Mutating a minibinder against an RNA polymerase sigma factor

The target was an RNA polymerase sigma factor from Planctomycetota, possibly a single domain of it.

Target sequence: MTQRLNDAQFVEKLTAVQLRLRSYAISLVRSPSDADDILQNASLTLWNKRGDYDATREFFPWACGIVLIEVHRHRRKYATDKLMFSGPLIDTLAAEYVEQSDELENRVKTLQKCVAKLDEKDRVLLKERYASGFKPKEMSRRRGCPITTLYSALSRIRGLLQRCVESTLAQEAHR

Starting binder sequence: MSEEEIEKLTADELREKIEDLLIKGYNEFVRKGDFGNLHFLYMFYFISKIIKNLDPESLREVYRFVENFAKYFKRKFR

The predicted pose of the binder on its target:
Amino acid sequence: MTQRLNDAQFVEKLTAVQLRLRSYAISLVRSPSDADDILQNASLTLWNKRGDYDATREFFPWACGIVLIEVHRHRRKYATDKLMFSGPLIDTLAAEYVEQSDELENRVKTLQKCVAKLDEKDRVLLKERYASGFKPKEMSRRRGCPITTLYSALSRIRGLLQRCVESTLAQEAHR
Amino acid sequence: MSEEEIEKLTADELREKIEDLLIKGYNEFVRKGDFGNLHFLYMFYFISKIIKNLDPESLREVYRFVENFAKYFKRKFR
């Protein structure tokens, strides 16, 4: 049974997958700016071909197919560039990405949750270093502690986050 | 690494070098806290999963790609 979307429903579907489509394109081409150019062109094609989308099927794999056409067009334009993947490798990566996309998205969301679980001191340290842009030497001066103490704390936090992500994903896999 | 050096590496050596670059990139991303650009974490994880089954020629292509992104990240996140 074939189902069709109206324009508003299609826009909603397309908007919902924008982050995933960008990650898909970035994984297949030599630079983020090239990926954005590809997505701009692919968005026009997605809109023009919206009548071809069968709503009984998953939107993301269908949209990836259209993006992949633009990826191959881009690859042929830069075929001699050593940083561009060969056509067969692009096809392999594209298929694997679609296969793993839900797991990839879940892993990143899990990392966000794990950051939220850090105690306040560790979360503040992360925000100070990365969101506020203070370099470790500046942080050492402001906090009055040795720079090696800061590096050790950041390394410990990394380990906590890695373990938290792995543990959380393992618990979800038991469901 | 030069093209001649890349051509001489075995698949296992290529996987190790790719993994080293990915680990450094992941650790740098966590240290820098740029969680607004989560697209790159997707890419790191995705690549770490697929290199286990790639042939040597594909691994050389992936190595060049990851090495170039390491330079991009260094410039982007300074």

All structures and binding outcomes here were predicted by computation, and none was measured.

The first trial mutated the binder's arginine 31 to leucine, histidine 39 to tryptophan and valine 62 to tyrosine. Per the model, this probably impaired recognition of the target. No reliable complex emerged. His39 had rested against the target's Leu19, Arg22, Ser23 and Ile26, and Val62 had grazed its Phe85 and Leu89. Larger rings may have crowded either site. The starting design remained the parent sequence, the one on which further mutations were made.

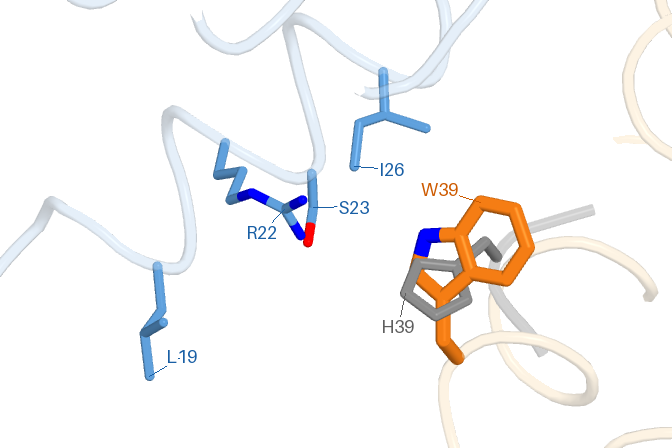
Histidine 39 to tryptophan beside target Leu19, Arg22, Ser23 and Ile26, with the old side chain gray, the new one orange and target residues blue. Each close-up shows one of several predicted models, with close polar atoms joined by dashes; a bond that most other predictions lack is treated as absent in the text.

Trial 2 changed arginine 31 to alanine, histidine 39 to proline and phenylalanine 65 to arginine. In the prediction, these changes seemed to help greatly. Phe65, in the binder's fourth helix, had lain against the target's Ser27, Val29 and Phe85. Arg65 kept the Val29 and Phe85 packing and hydrogen-bonded to the backbone of target Ile26, Ser27 and Val29. Helix ends expose carbonyl oxygens, which suit arginine's donors. Binder Pro39 gained a backbone hydrogen bond with target Ser23, and binder Ala31 brushed target Tyr130. The mutations shared the credit, and this became the parent sequence.

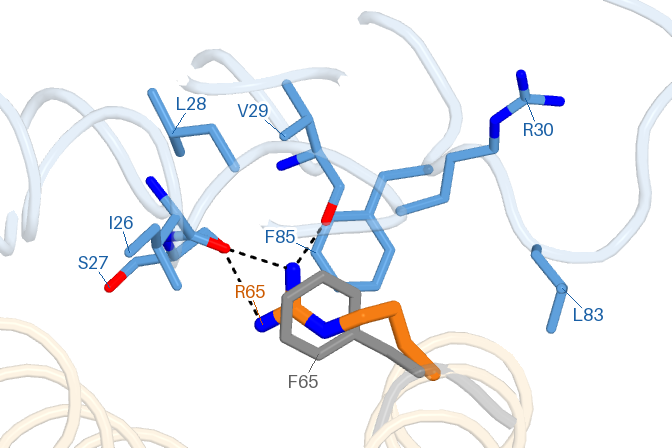
Phenylalanine 65 to arginine, with target residues including Ile26, Ser27, Val29 and Phe85.

Trial 3 took arginine 78 to glutamine. Modelled with the target, the variant was seemingly no different as a binder. Neither side chain at the binder's tail made lasting contact, and the mutation was dropped.

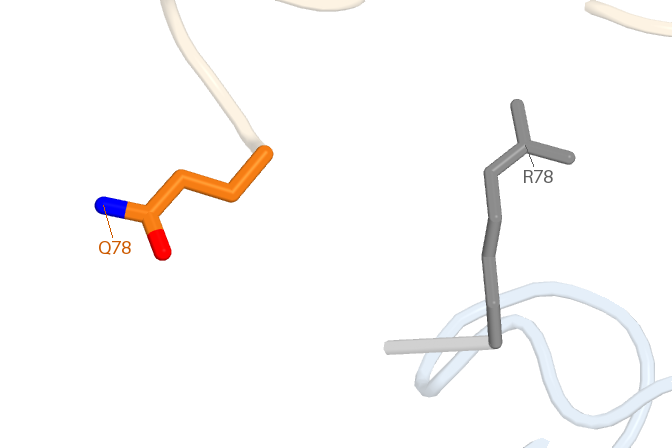
Arginine 78 to glutamine, with the old binder laid onto the new pose and no target residue near enough to draw.

After leucine 54 to phenylalanine in trial 4, predicted affinity was sharply reduced. This binder loop residue had only skimmed the target's Leu89, yet the variant could not be placed with confidence. So faint a contact did not explain the loss, though the ring may have disturbed the binder's own packing. The parent sequence stayed.

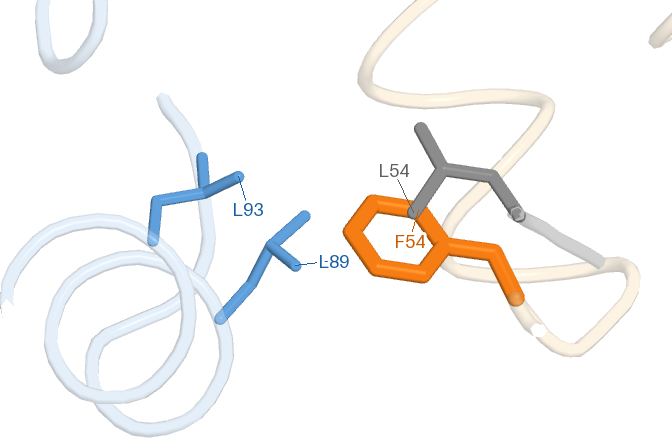
Leucine 54 to phenylalanine near target Leu89 and Leu93.

Trial 5 combined leucine 38 to tyrosine, phenylalanine 46 to histidine and arginine 65 to leucine. By the model's account, these probably impaired recognition severely. No dependable pose was found. Binder Leu38 had touched target Gln112, and binder Phe46 had filled a largely nonpolar patch around target Leu93, Tyr97 and Leu104. Histidine was likely too polar there, and leucine could not supply Arg65's side-chain hydrogen bonds. None was kept.

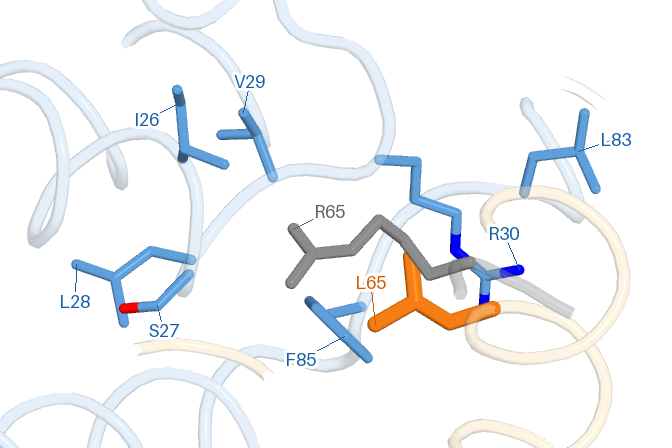
Arginine 65 to leucine, with target residues including Ile26, Ser27, Val29 and Arg30.

Trial 6 changed tyrosine 42 to phenylalanine, in the binder's third helix. The change seemed to hurt predicted binding badly. The ring still met the target's Arg20, Ser23, Glu105 and Val108, trading Leu104 for Leu19. That small shift hardly explained the result, but only a hydroxyl had been removed, suggesting that this partly polar site favored one. Tyrosine was retained.

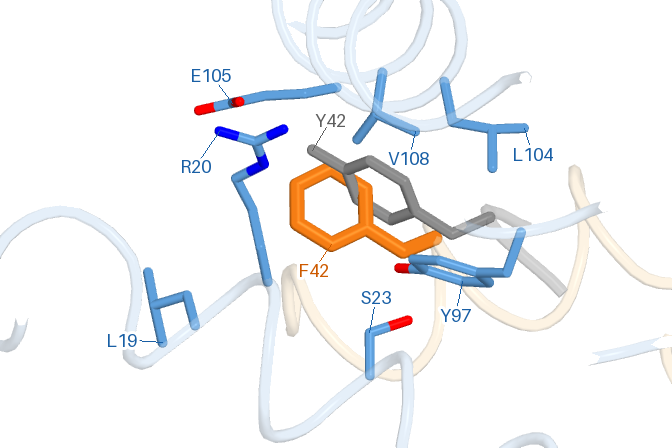
Tyrosine 42 to phenylalanine, with target residues including Arg20, Ser23, Leu104, Glu105 and Val108.

Trial 7 made tyrosine 42 to glutamine, methionine 43 to histidine and arginine 64 to glycine. The modelled variant was seemingly a weaker binder. Binder Gln42 held Ser23 and Val108 on the target but lost Arg20, Leu104 and Glu105, while binder Gly64 gave up target Lys82. Binder His43 added hydrogen bonds to target Ser23 and Ser27, apparently too little to compensate. The set was discarded.

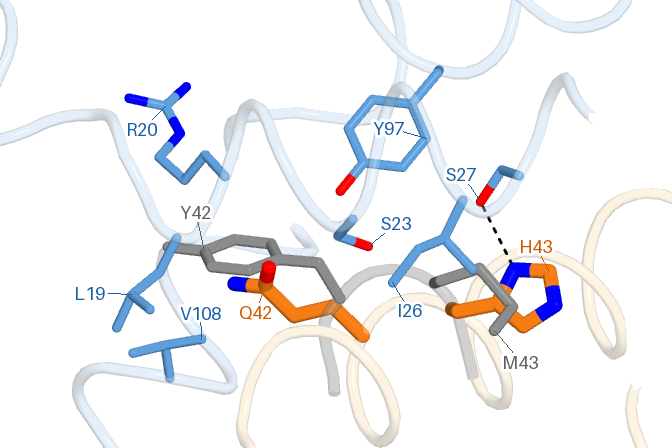
Tyrosine 42 to glutamine and methionine 43 to histidine, with target residues including Ser23, Ile26, Ser27 and Val108.

In trial 8, after phenylalanine 46 to methionine, valine 62 to phenylalanine and arginine 64 to phenylalanine, computed affinity fell steeply. The model could not settle on a complex. Flexible methionine may have filled the target's Leu93 and Tyr97 patch poorly, or the new rings may have crowded its Phe85 and Lys82. The parent sequence was unchanged.

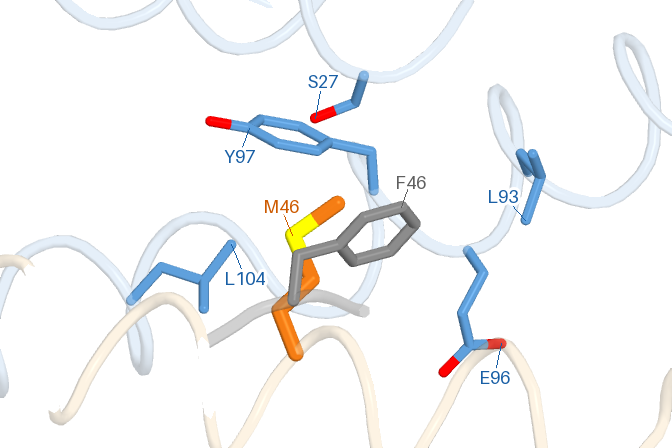
Phenylalanine 46 to methionine, laid onto the earlier design's pose, with target residues including Leu93, Tyr97 and Leu104.

Trial 9 introduced asparagine 27 to tryptophan, asparagine 53 to lysine and glutamate 61 to glutamine. According to the model, they probably enhanced recognition. Binder Asn27 had scarcely reached target Arg158, whereas tryptophan's broad ring lay against Tyr130, Arg158 and Leu161. Binder Lys53 formed a salt bridge with target Glu96, where asparagine had made no lasting contact. Binder Gln61 kept glutamate's packing on target Phe85 and Leu89 and its hydrogen bond to the Ser86 backbone, but lost the one to that serine's side chain. No mutation was isolated, and all entered the parent sequence.

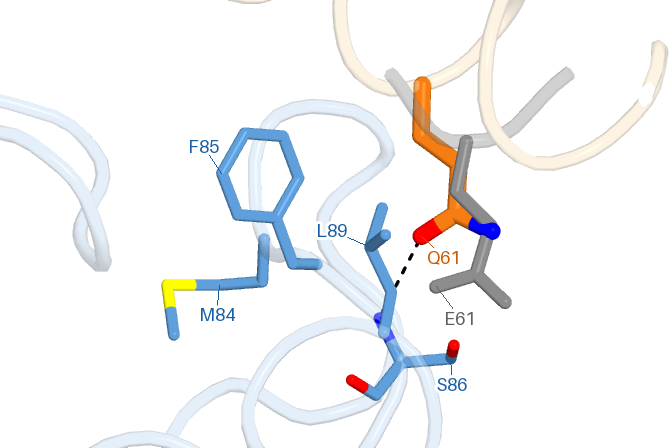
Glutamate 61 to glutamine beside target Met84, Phe85, Ser86 and Leu89.

Trial 10 tried glutamate 28 to arginine, valine 30 to alanine and arginine 65 to lysine. Together they seemed to do little to predicted binding. Binder Arg28 hydrogen-bonded to the backbone of target Tyr130, and binder Ala30 still touched target Leu111. Lys65, also a donor, preserved the binder's hydrogen bonds to target Ile26 and Val29 but not Arg30. The variant was not adopted.

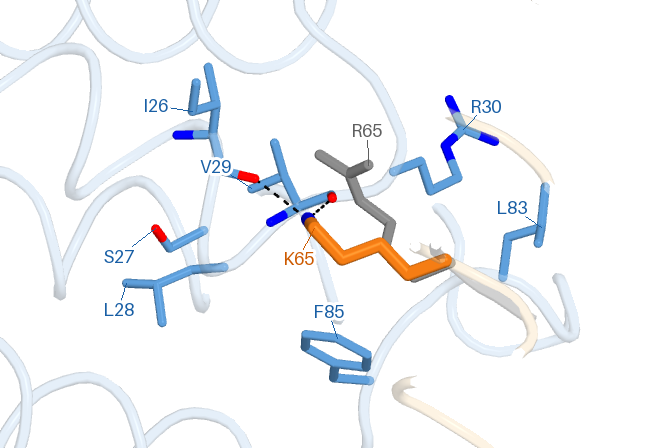
Arginine 65 to lysine, with target residues including Ile26, Val29, Arg30 and Phe85.

Trial 11 tested glutamate 28 to arginine alone. This variant, modelled in complex, was seemingly a stronger binder. Like the glutamate, Arg28 only grazed the target's Tyr130, now along with Ala131, so its own contacts did not explain the gain. Elsewhere, binder Phe35 and Leu38 settled onto target Leu19. The result suggested that the other mutations in trial 10 had together cancelled a benefit. This became the parent sequence.

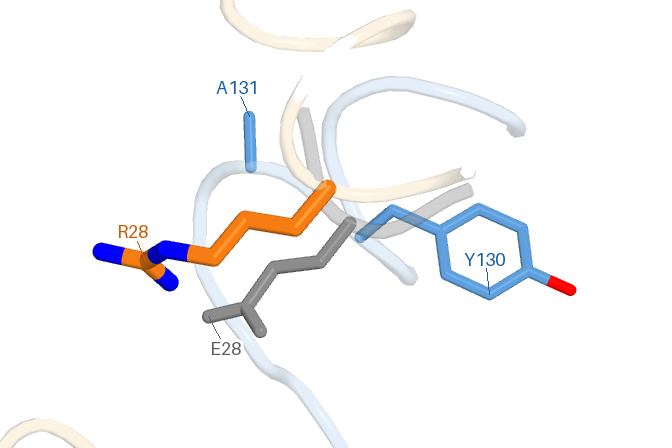
Glutamate 28 to arginine near target Tyr130 and Ala131.

Trial 12 revisited arginine 78 to glutamine, and expected affinity was essentially unchanged. The binder's tail again had no lasting contact to gain or lose, and arginine stayed.

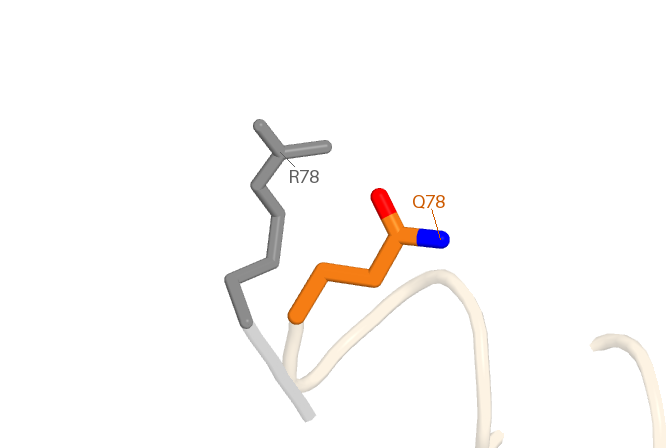
Arginine 78 to glutamine, with no target residue within drawing range.

Trial 13 combined isoleucine 23 to methionine, phenylalanine 69 to glutamate and arginine 78 to glutamine. Per the model, these probably impaired recognition. Binder Phe69 had covered the target's Ile26, Arg30, Ser31 and Pro32, but glutamate merely brushed Arg30 and Pro32. The other mutations lay away from the interface, making the lost ring the likeliest cause. The parent sequence stood.

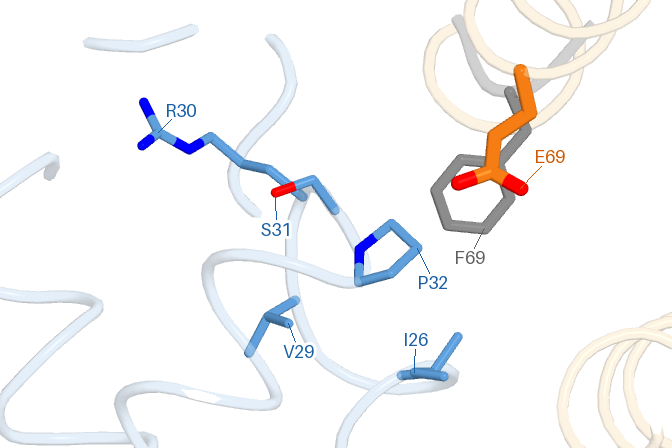
Phenylalanine 69 to glutamate, with target residues including Ile26, Arg30, Ser31 and Pro32.

Trial 14 changed arginine 28 to glutamate, valine 30 to leucine and phenylalanine 46 to tryptophan. In the model, the changes seemed to hurt considerably. Binder Leu30 added target Val115, but binder Trp46 lost target Glu96 and Gln100, perhaps because its larger ring had to sit differently. The reversal at position 28 also undid a favorable mutation. Nothing was carried forward.

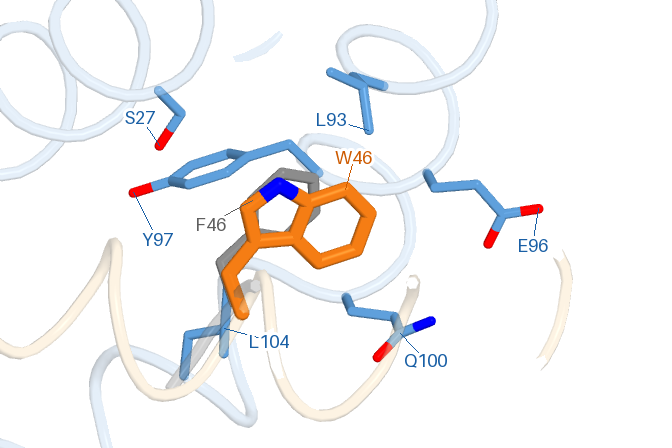
Phenylalanine 46 to tryptophan, with target residues including Leu93, Glu96, Tyr97 and Gln100.

Trial 15 made arginine 28 to methionine, methionine 43 to glutamate and arginine 65 to isoleucine. The modelled variant was seemingly a much weaker binder. Binder Ile65 packed on target Arg30, Leu83, Met84 and Phe85 but made none of arginine's hydrogen bonds. Binder Glu43 gained a salt bridge with target Arg30 while abandoning Ser23, Ile26 and Ser27, and Met28 touched as lightly as arginine had. The new contacts apparently could not replace the old, and the variant was dropped.

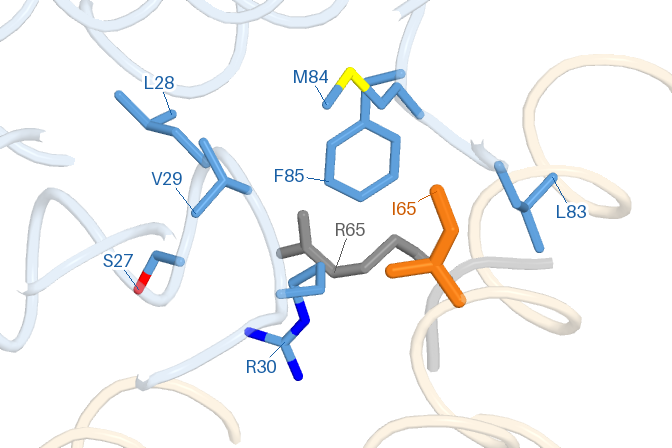
Arginine 65 to isoleucine, with target residues including Arg30, Leu83, Met84 and Phe85.

After leucine 38 to histidine, glutamine 61 to phenylalanine and phenylalanine 69 to tyrosine in trial 16, predicted affinity was greatly reduced. The more polar His38 lost the binder's hold on target Leu19 and Gln112. Binder Phe61 reached target Lys82 but lost Leu89 and the Ser86 hydrogen bond. These losses probably outweighed a new bond from binder Tyr69 to the target's Ile26 backbone. The parent sequence remained.

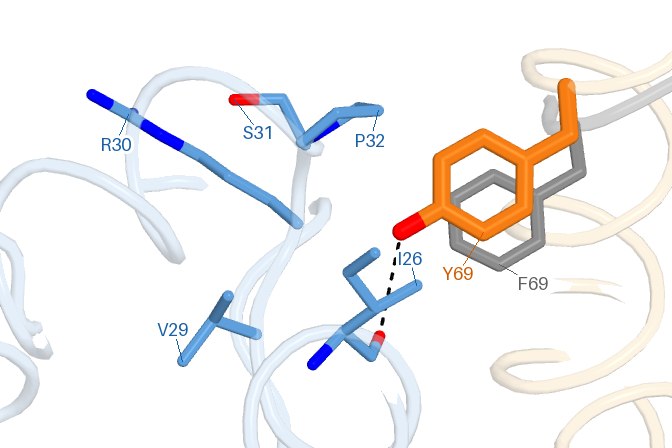
Phenylalanine 69 to tyrosine, with target residues including Ile26, Ser31 and Pro32.

Trial 17 introduced alanine 31 to glutamine, tyrosine 45 to isoleucine and glutamine 61 to methionine. The model indicated that these probably impaired recognition severely. Binder Ala31 had nestled against target Leu126, Tyr130 and Ala131, while the longer glutamine kept only Ala131, suggesting limited room. Binder Ile45 traded target Val108 for Leu104, and binder Met61 lost the hydrogen bond to target Ser86. None was retained.

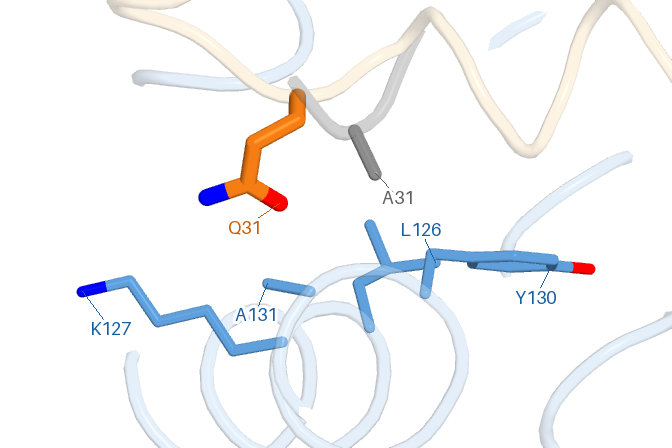
Alanine 31 to glutamine near target Leu126, Lys127, Tyr130 and Ala131.

The best design overall came from trial 11 and was predicted to bind far better than the start, with a confidently modelled interface. It carried Trp27, Arg28, Ala31, Pro39, Lys53, Gln61 and Arg65.

Final binder sequence: MSEEEIEKLTADELREKIEDLLIKGYWRFVAKGDFGNLPFLYMFYFISKIIKKLDPESLRQVYRRVENFAKYFKRKFR

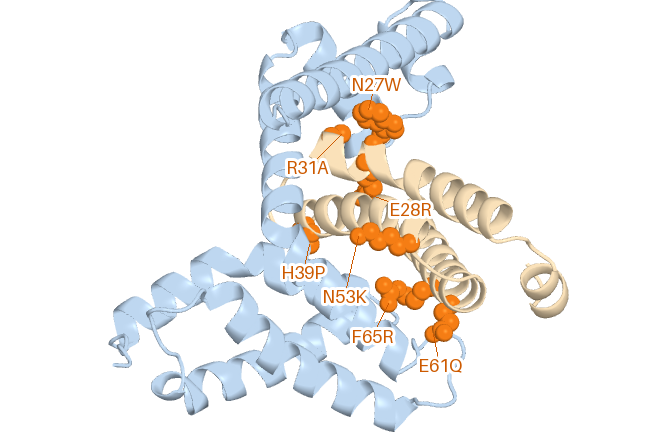
The final complex, target pale blue and binder pale orange, with side chains that differ from the start as orange spheres.

The predictions favored an aromatic center on the binder's third helix. Tyr42, which hydrogen-bonded to target Glu105 in the final model, appeared to need both ring and hydroxyl, and Phe46 suited the target's Leu93, Tyr97 and Leu104 patch. Beside them, the binder's Leu38, Pro39 and Met43 covered the target helix from Leu19 to Ser27. On the fourth helix, the models preferred a long, positive donor at 65 for the target backbone around Ile26 and Val29, a hydrogen-bonding side chain at 61 for target Ser86, and phenylalanine at 69 over target Pro32. At the edges, they favored a large ring at 27, arginine at 28 and a small residue at 31, all near target Tyr130, plus lysine at 53 opposite target Glu96.

The predictions argued against phenylalanine at binder positions 42 and 54, each tested alone. Less certainly, because mutations came in groups, they disfavored replacing Phe46, nonpolar residues at 61 or 65, glutamate at 43 or 69, and bulky rings at 38, 39 or 62.